# Mutational analysis of a helical minibinder against a Bacteriovoracales protein

The starting design was a 63-residue minibinder that laid two helices against its target, an organic solvent tolerance-like N-terminal domain-containing protein from Bacteriovoracales. All structures and effects on binding described here were computed, not measured in a laboratory.

Target sequence: MKKLLTSILTMTTLIGSLSASAVTGNVKNLIGGTVKVTEDFTIEANTALKAFKYGGPRGRQILNHHTDCGVILKNEFYEDQTFLAQEKSYLIESVEGTMITTGRGPLYTAKIKLQNTNYISHIECKRIMNEISAEGVQSAFGDYLEVNYPEQHFDGSL

Starting design: SLEELEQSLLDAIDAGDRLTQQVANAWARGEIDDQTSDELNAGIEFFKDETEEAIQIVRRALQ

Modelled complex:
Amino acid sequence: MKKLLTSILTMTTLIGSLSASAVTGNVKNLIGGTVKVTEDFTIEANTALKAFKYGGPRGRQILNHHTDCGVILKNEFYEDQTFLAQEKSYLIESVEGTMITTGRGPLYTAKIKLQNTNYISHIECKRIMNEISAEGVQSAFGDYLEVNYPEQHFDGSL
Amino acid sequence: SLEELEQSLLDAIDAGDRLTQQVANAWARGEIDDQTSDELNAGIEFFKDETEEAIQIVRRALQ
């Protein structure tokens, strides 16, 4: 029943690097960056959270924990809330990081607040055992949200 | 069967996800403060992480 999928890996493993245009680093490097909805999603009635996980649970390694993220609303609503893909971006106003020790080790949490949102309280990302990277946040959202770093200083004189 | 065990563990992850959602709802309604929400989420994430580990063990056994 297990099929012979293991022999076709040469290029399929190179997808990585991707869209990381990217300044890599700690999730706090997103302060002053932006978030844009790039694929429609709906937060169902009577819920204040839409969760996003990186590509599913493929091959989770004991030492490699994925970053999970969610969009958290300011309230539950009695109707579905649909967010449409659009060109408008929201400014990332702040990123607050915390750590709580669990029985398996530290849980890192990042709360990412957006400017000028009517319904969204914040984005919240979590990762057990490892600090949250900005790449991990983008990976958790996949094609639904595009998370961009702040404009880099151009220091060509340096 | 191992397949039934795997499904039960996946159902447990779904239950953990519902708990996370319930914590967010309670926070949004003002029923719990930030610290309480963070502590509950830590417990839920610990549970989900242990359960994901068990899923990986079962999947390896099914290969």

On the binder's first helix, D17 and R29 formed salt bridges with target K53 and E76, respectively. Binder N25 hydrogen-bonded to target E76 and the backbone of N46 and A48, while binder W27 rested against target I72, S121 and H122. On the second helix, binder D49, E50 and E53 paired with target R104, and binder E45 lay against target L107 and K126, near D68. This design was the first running best.

## 1. I to K at position 13

Mutating I to K at position 13 likely made the design a far looser binder than the running best. The isoleucine had only grazed target K53, yet with lysine the binder could not be placed reliably. Repulsion between the lysines, or loss of a hydrophobic side chain supporting the binder's fold, may have been responsible. The mutation was discarded.

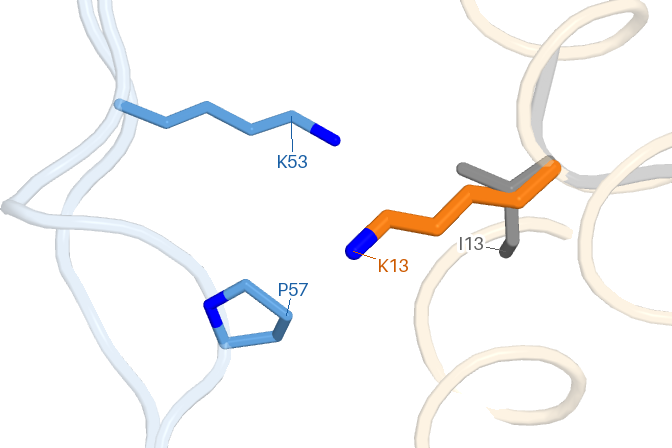
I to K at position 13, laid onto the earlier pose near target K53 and P57, with the old side chain gray, the new one orange and target residues blue. These views use one predicted model apiece and draw its polar contacts as dashes; the text counts only contacts that most of the models share.

## 2. L to Y at position 62

With L to Y at position 62, predicted binding remained about the same. Neither side chain, near the end of the second helix, made lasting contact with the target. A hydrogen bond appeared between binder R59 and the backbone of target R60 without evident benefit, and leucine was retained.

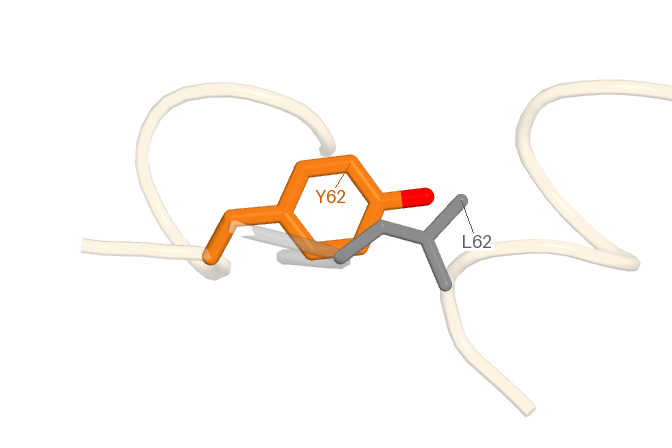
L to Y at position 62, with no target residue close enough to draw.

## 3. E to D at position 50

The computed effect of E to D at position 50 was an increase in binding. The shorter aspartate kept the salt bridge to target R104 but no longer lay against that residue. Elsewhere, binder D34 replaced D38 as the partner of target K111, binder A42 moved from target I100 to L107, and binder F46 exchanged target G103 for G105. A shorter acid may have let the second helix settle more favorably. This design became the running best.

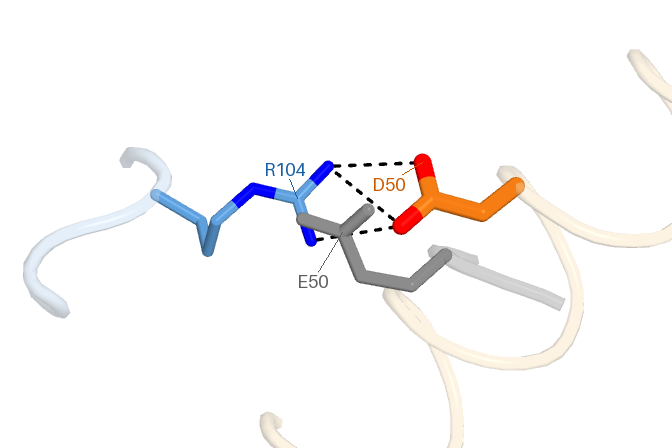
E to D at position 50, beside target R104.

## 4. R to D at position 18

Taken on its own, R to D at position 18 appeared roughly neutral for predicted binding. Neither residue engaged the target steadily from this site on the first helix, which probably explained why a charge reversal mattered so little. The running best was unchanged.

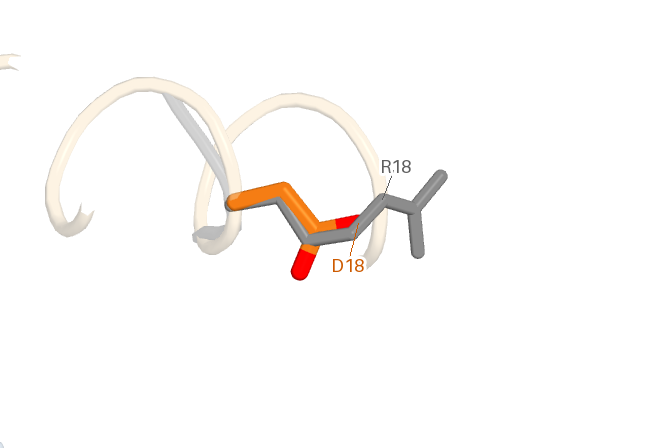
R to D at position 18, with no target residue within drawing distance.

## 5. R to D at position 18, L to D at position 19 and E to F at position 45

Calculations indicated that R to D at position 18, L to D at position 19 and E to F at position 45 together favored complex formation. Binder E45 had held a negative charge near target D68, whereas the uncharged phenylalanine fitted against D68, L107, K126 and I128. Binder D18 now formed a salt bridge with target R58, and position 19 stayed out of contact. Target R58 also gained a backbone hydrogen bond with binder D14 and contact with binder D17, although the latter approached the like charge of target D68.

Replacing repulsion with nonpolar contact at position 45 was a plausible explanation, particularly as D18 alone had been neutral, but the phenylalanine was never tested separately. All three mutations were carried forward.

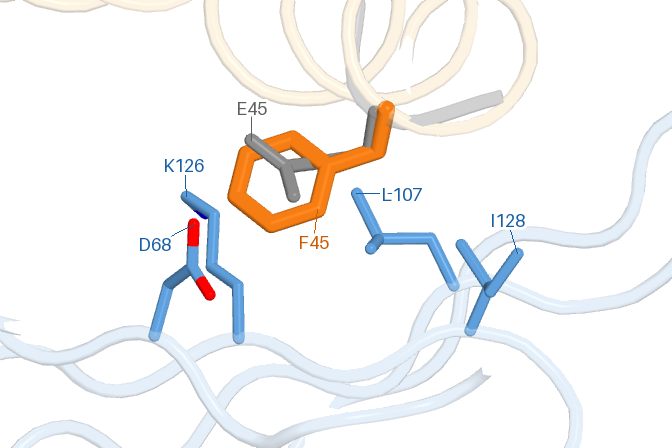
E to F at position 45, among target D68, L107, K126 and I128.

## 6. D to N at position 49 and E to Q at position 52

Combining D to N at position 49 with E to Q at position 52 was predicted to give a much looser binder. Binder D49 had hydrogen-bonded to target N64 and the backbone of H65, but asparagine kept only the contact with target I128. Binder E52 had lain against target I62 and hydrogen-bonded to H66, whereas glutamine merely brushed that loop. Hydrogen bonds from binder D14 to target R58 and binder Q56 to target N64 also disappeared. Because these amides resemble the acids in size, charge or hydrogen-bond acceptance probably mattered at one or both sites. Neither mutation was kept.

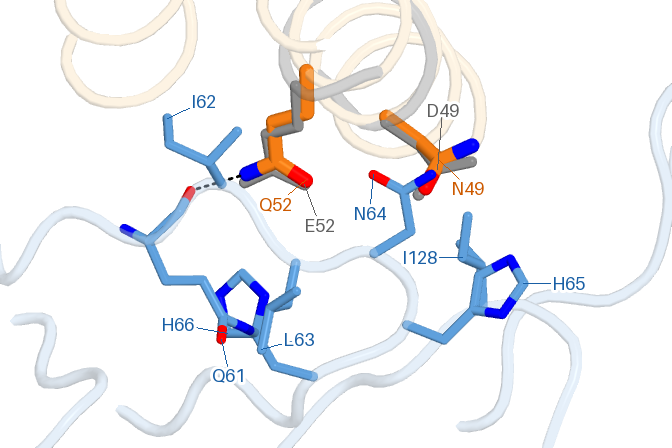
D to N at position 49 and E to Q at position 52, with target Q61 to H66 and I128.

## 7. E to L at position 39 and G to P at position 43

With E to L at position 39 and G to P at position 43, predicted binding improved. The glutamate had rested on target I100, which leucine only skimmed, and position 43 had no stable target contact before or after. These contacts did not explain the gain. Proline restricts the backbone and may have altered the shape of the second helix, but neither mutation was isolated. Both entered the running best.

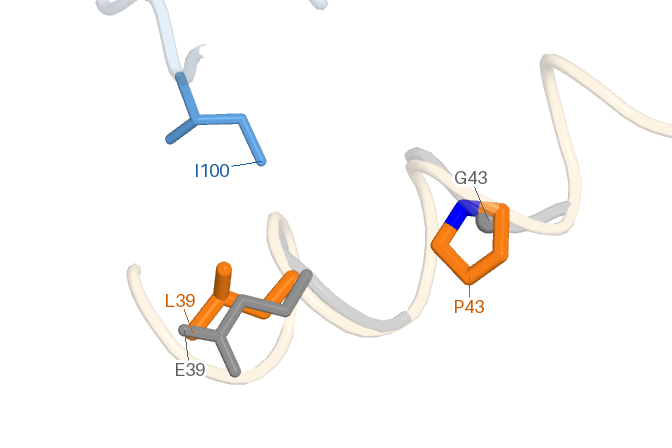
E to L at position 39 and G to P at position 43, with target I100.

## 8. N to D at position 41 and F to D at position 45

The modelled result of N to D at position 41 with F to D at position 45 was a large decrease in binding. Binder D41 added a salt bridge to the existing contact with target K126, but sat near the acidic target E124. Binder D45 touched target L107 and lost the ring's contacts with D68 and K126, while binder D14 and D17 released target R58. Added negative charge plausibly suited this partly acidic surface poorly. The design was set aside.

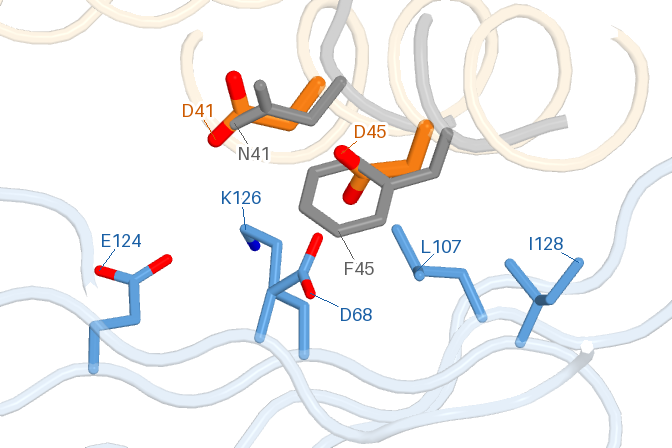
N to D at position 41 and F to D at position 45, with target D68, L107, E124, K126 and I128.

## 9. R to L at position 29

By itself, R to L at position 29 appeared to disfavor predicted binding strongly. The arginine had lain along target E76 and formed a salt bridge with it, and the leucine design had no dependable position on the target. Since leucine offers neither charge nor side-chain hydrogen bonds, the result suggested that this pairing anchored the first helix. Arginine was retained.

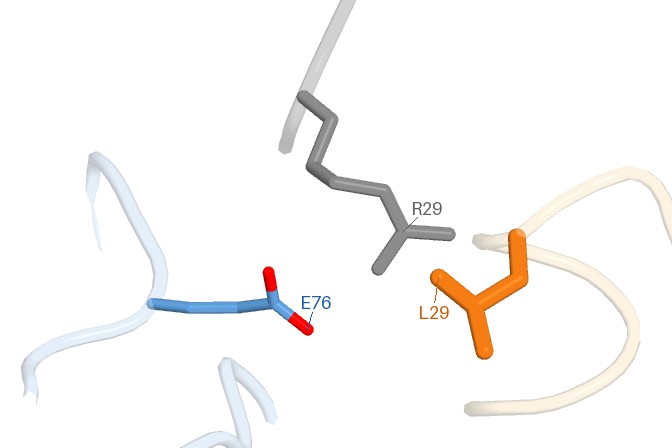
R to L at position 29, laid onto the earlier pose beside target E76.

## 10. I to Y at position 13 and N to I at position 41

Calculations indicated that I to Y at position 13 with N to I at position 41 strongly disfavored complex formation. Binder I13 had lightly touched target K53, and binder N41 had leaned on target K126. After mutation, the binder's placement was too uncertain to assign contacts. Together with the earlier lysine result, this hinted that position 13 needed a compact hydrophobic residue, although the mutation at position 41 could also have been responsible. Both were dropped.

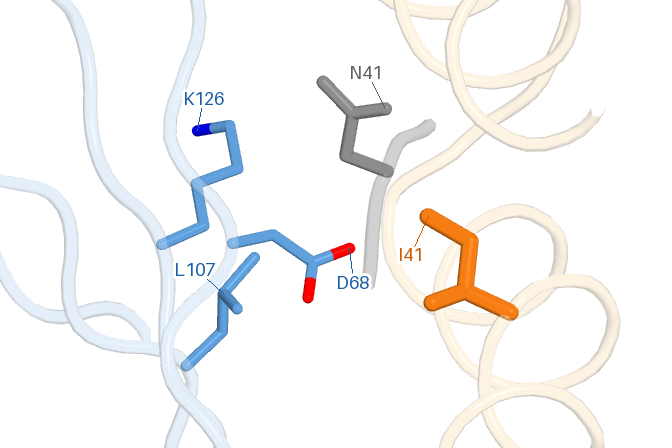
N to I at position 41, laid onto the earlier pose near target D68, L107 and K126.

## 11. E to I at position 52

Mutating E to I at position 52 was predicted to make the binder looser. Isoleucine made contact with target I62 and L63 but could not replace the glutamate's hydrogen bond to H66, and binder Q56 lost its bond to target N64. Nonpolar contact apparently did not compensate for polar recognition of this loop, and glutamate stayed.

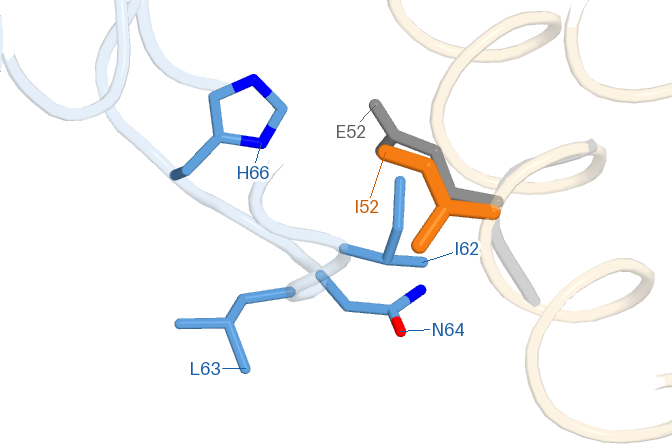
E to I at position 52, with the old binder laid onto the new pose near target I62, L63, N64 and H66.

## 12. L to E at position 10, F to S at position 45 and E to Q at position 52

With L to E at position 10, F to S at position 45 and E to Q at position 52, computed binding deteriorated sharply. Binder position 10 lost its contact with target R60, and position 52 let go of target I62 and H66. The small serine scarcely reached target L107, K126 and I128, and binder D14 and D17 lost their hold on target R58. With losses on both helices, no single mutation could be blamed. None was carried forward.

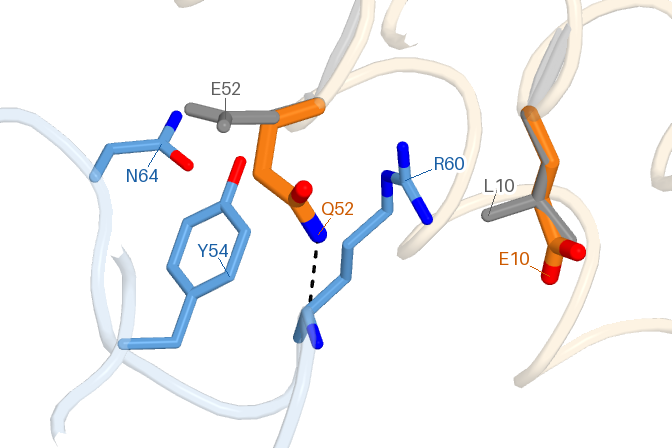
L to E at position 10 and E to Q at position 52, with the old binder laid onto the new pose near target Y54, R60 and N64.

## 13. A to G at position 28

The predicted effect of A to G at position 28 was a decrease in binding. Alanine had sat against target N75, whereas glycine made only glancing contact with target A48. Nearby, binder N25 lost its hydrogen bonds to target E76 and the N46 backbone. The methyl group may have helped seat this part of the helix, which the more flexible glycine could also have destabilized. Alanine was kept.

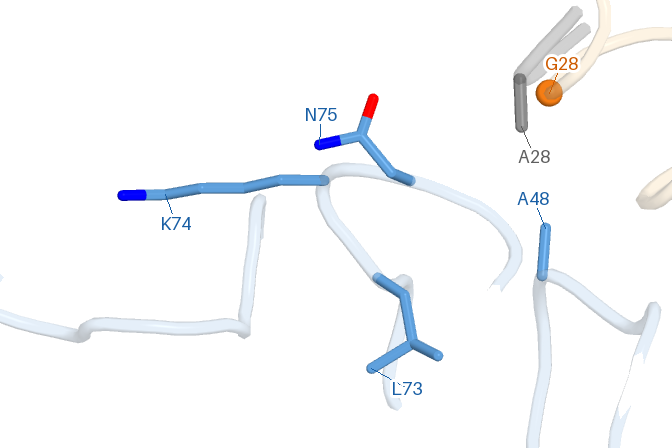
A to G at position 28, with target A48, L73, K74 and N75.

## 14. F to D at position 45 and F to L at position 46

Taken together, F to D at position 45 and F to L at position 46 appeared to weaken modelled binding greatly. The aspartate formed a salt bridge with target K126 but lost D68 and L107. The leucine touched target T102 and R104, where phenylalanine had spanned R104, G105, I128 and M129. The binder shifted, and its L10 and D14 lost their contacts with the target loop bearing R58 and R60. New interactions, including salt bridges from binder D38 to target K111 and binder D49 to target R104, apparently could not offset these losses. The design was discarded.

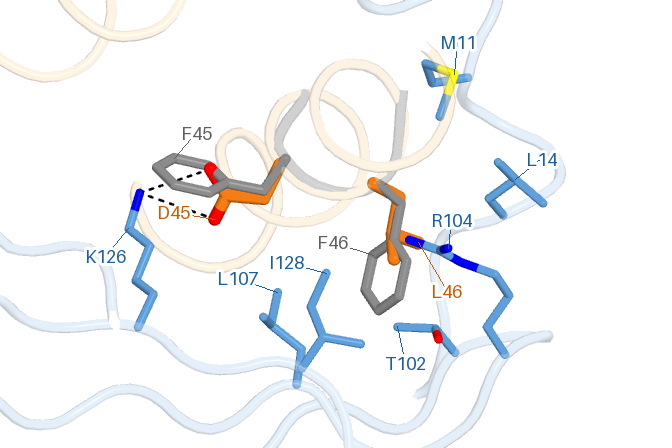
F to D at position 45 and F to L at position 46, with the old binder laid onto the new pose near target residues including T102, R104, L107, K126 and I128.

## 15. D to E at position 14, N to Q at position 25 and A to Y at position 28

In the calculations, D to E at position 14, N to Q at position 25 and A to Y at position 28 jointly disfavored complex formation by a wide margin. Binder D14 had engaged target R58 and R60, binder N25 had bonded to target N46, A48 and E76, and binder A28 had met target N75. No trustworthy arrangement emerged for the new design. Each mutation enlarged a side chain at the interface, so crowding was a possible cause, though its source was unresolved. The running best stood.

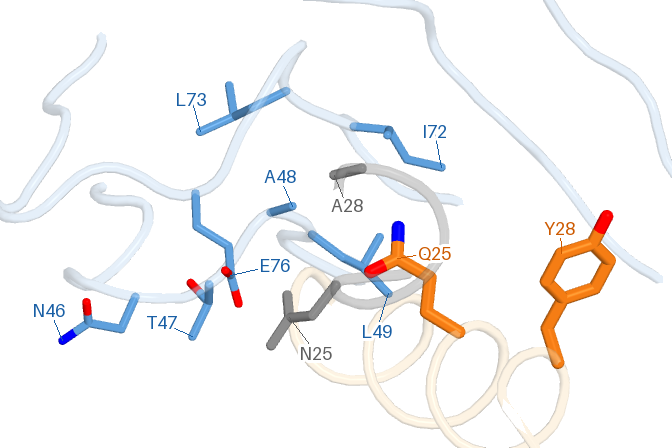
N to Q at position 25 and A to Y at position 28, laid onto the earlier pose near target N46 to L49, I72, L73 and E76.

## 16. Q to Y at position 21

Mutating Q to Y at position 21 was predicted to yield a far looser binder. Glutamine had only brushed target T47, L49 and R58, yet the tyrosine design could not be positioned with confidence. The space may have been too narrow for a rigid ring. The mutation was not adopted.

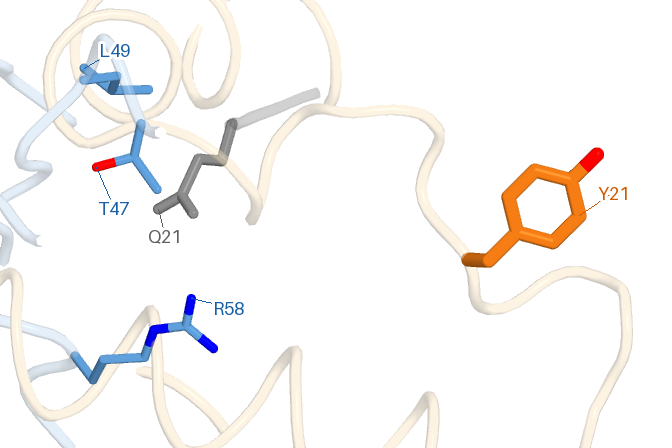
Q to Y at position 21, laid onto the earlier pose near target T47, L49 and R58.

## The final design and the target's preferences

The best design overall was design 7, which had a confidently modelled interface and was predicted to bind far better than the start. It carried R to D at position 18, L to D at position 19, E to L at position 39, G to P at position 43, E to F at position 45 and E to D at position 50.

Final design: SLEELEQSLLDAIDAGDDDTQQVANAWARGEIDDQTSDLLNAPIFFFKDDTEEAIQIVRRALQ

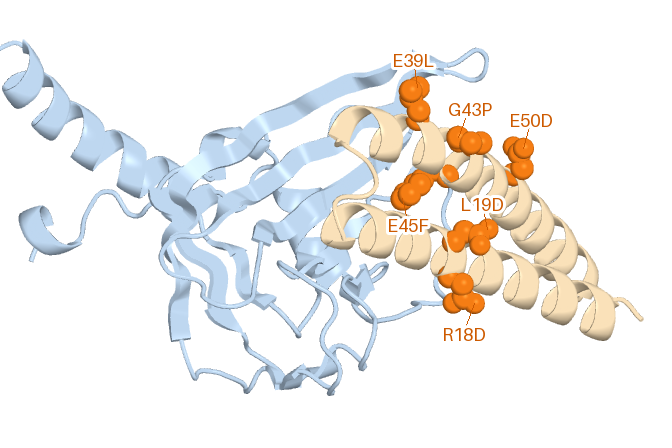
The final complex, with the target pale blue, the binder pale orange and side chains that differ from the start as orange spheres.

On the binder's first helix, the predictions favored arginine at position 29 opposite target E76 and alanine at position 28, beside the hydrogen-bonding N25. Binder D14, D17 and D18 supplied acids to the basic patch of target K53, R58 and R60. Binder W27 also stayed in the interface, although it was never varied.

On the second helix, the favored designs placed aromatic rings at positions 45 and 46, over the surface around target L107 and I128. They kept acids at positions 49 and 52 to hydrogen-bond with the target loop from N64 to H66, and had aspartate rather than glutamate at position 50 facing target R104. The evidence for positions 45, 46 and 49, like that for binder L39 and P43, came only from combined mutations.

The predictions argued against acidic or small polar residues at binder position 45, uncharged replacements at position 52, glycine at position 28 and leucine at position 29. They also favored leaving binder I13 and Q21 alone, since light contact with the target did not mean that a position tolerated mutation.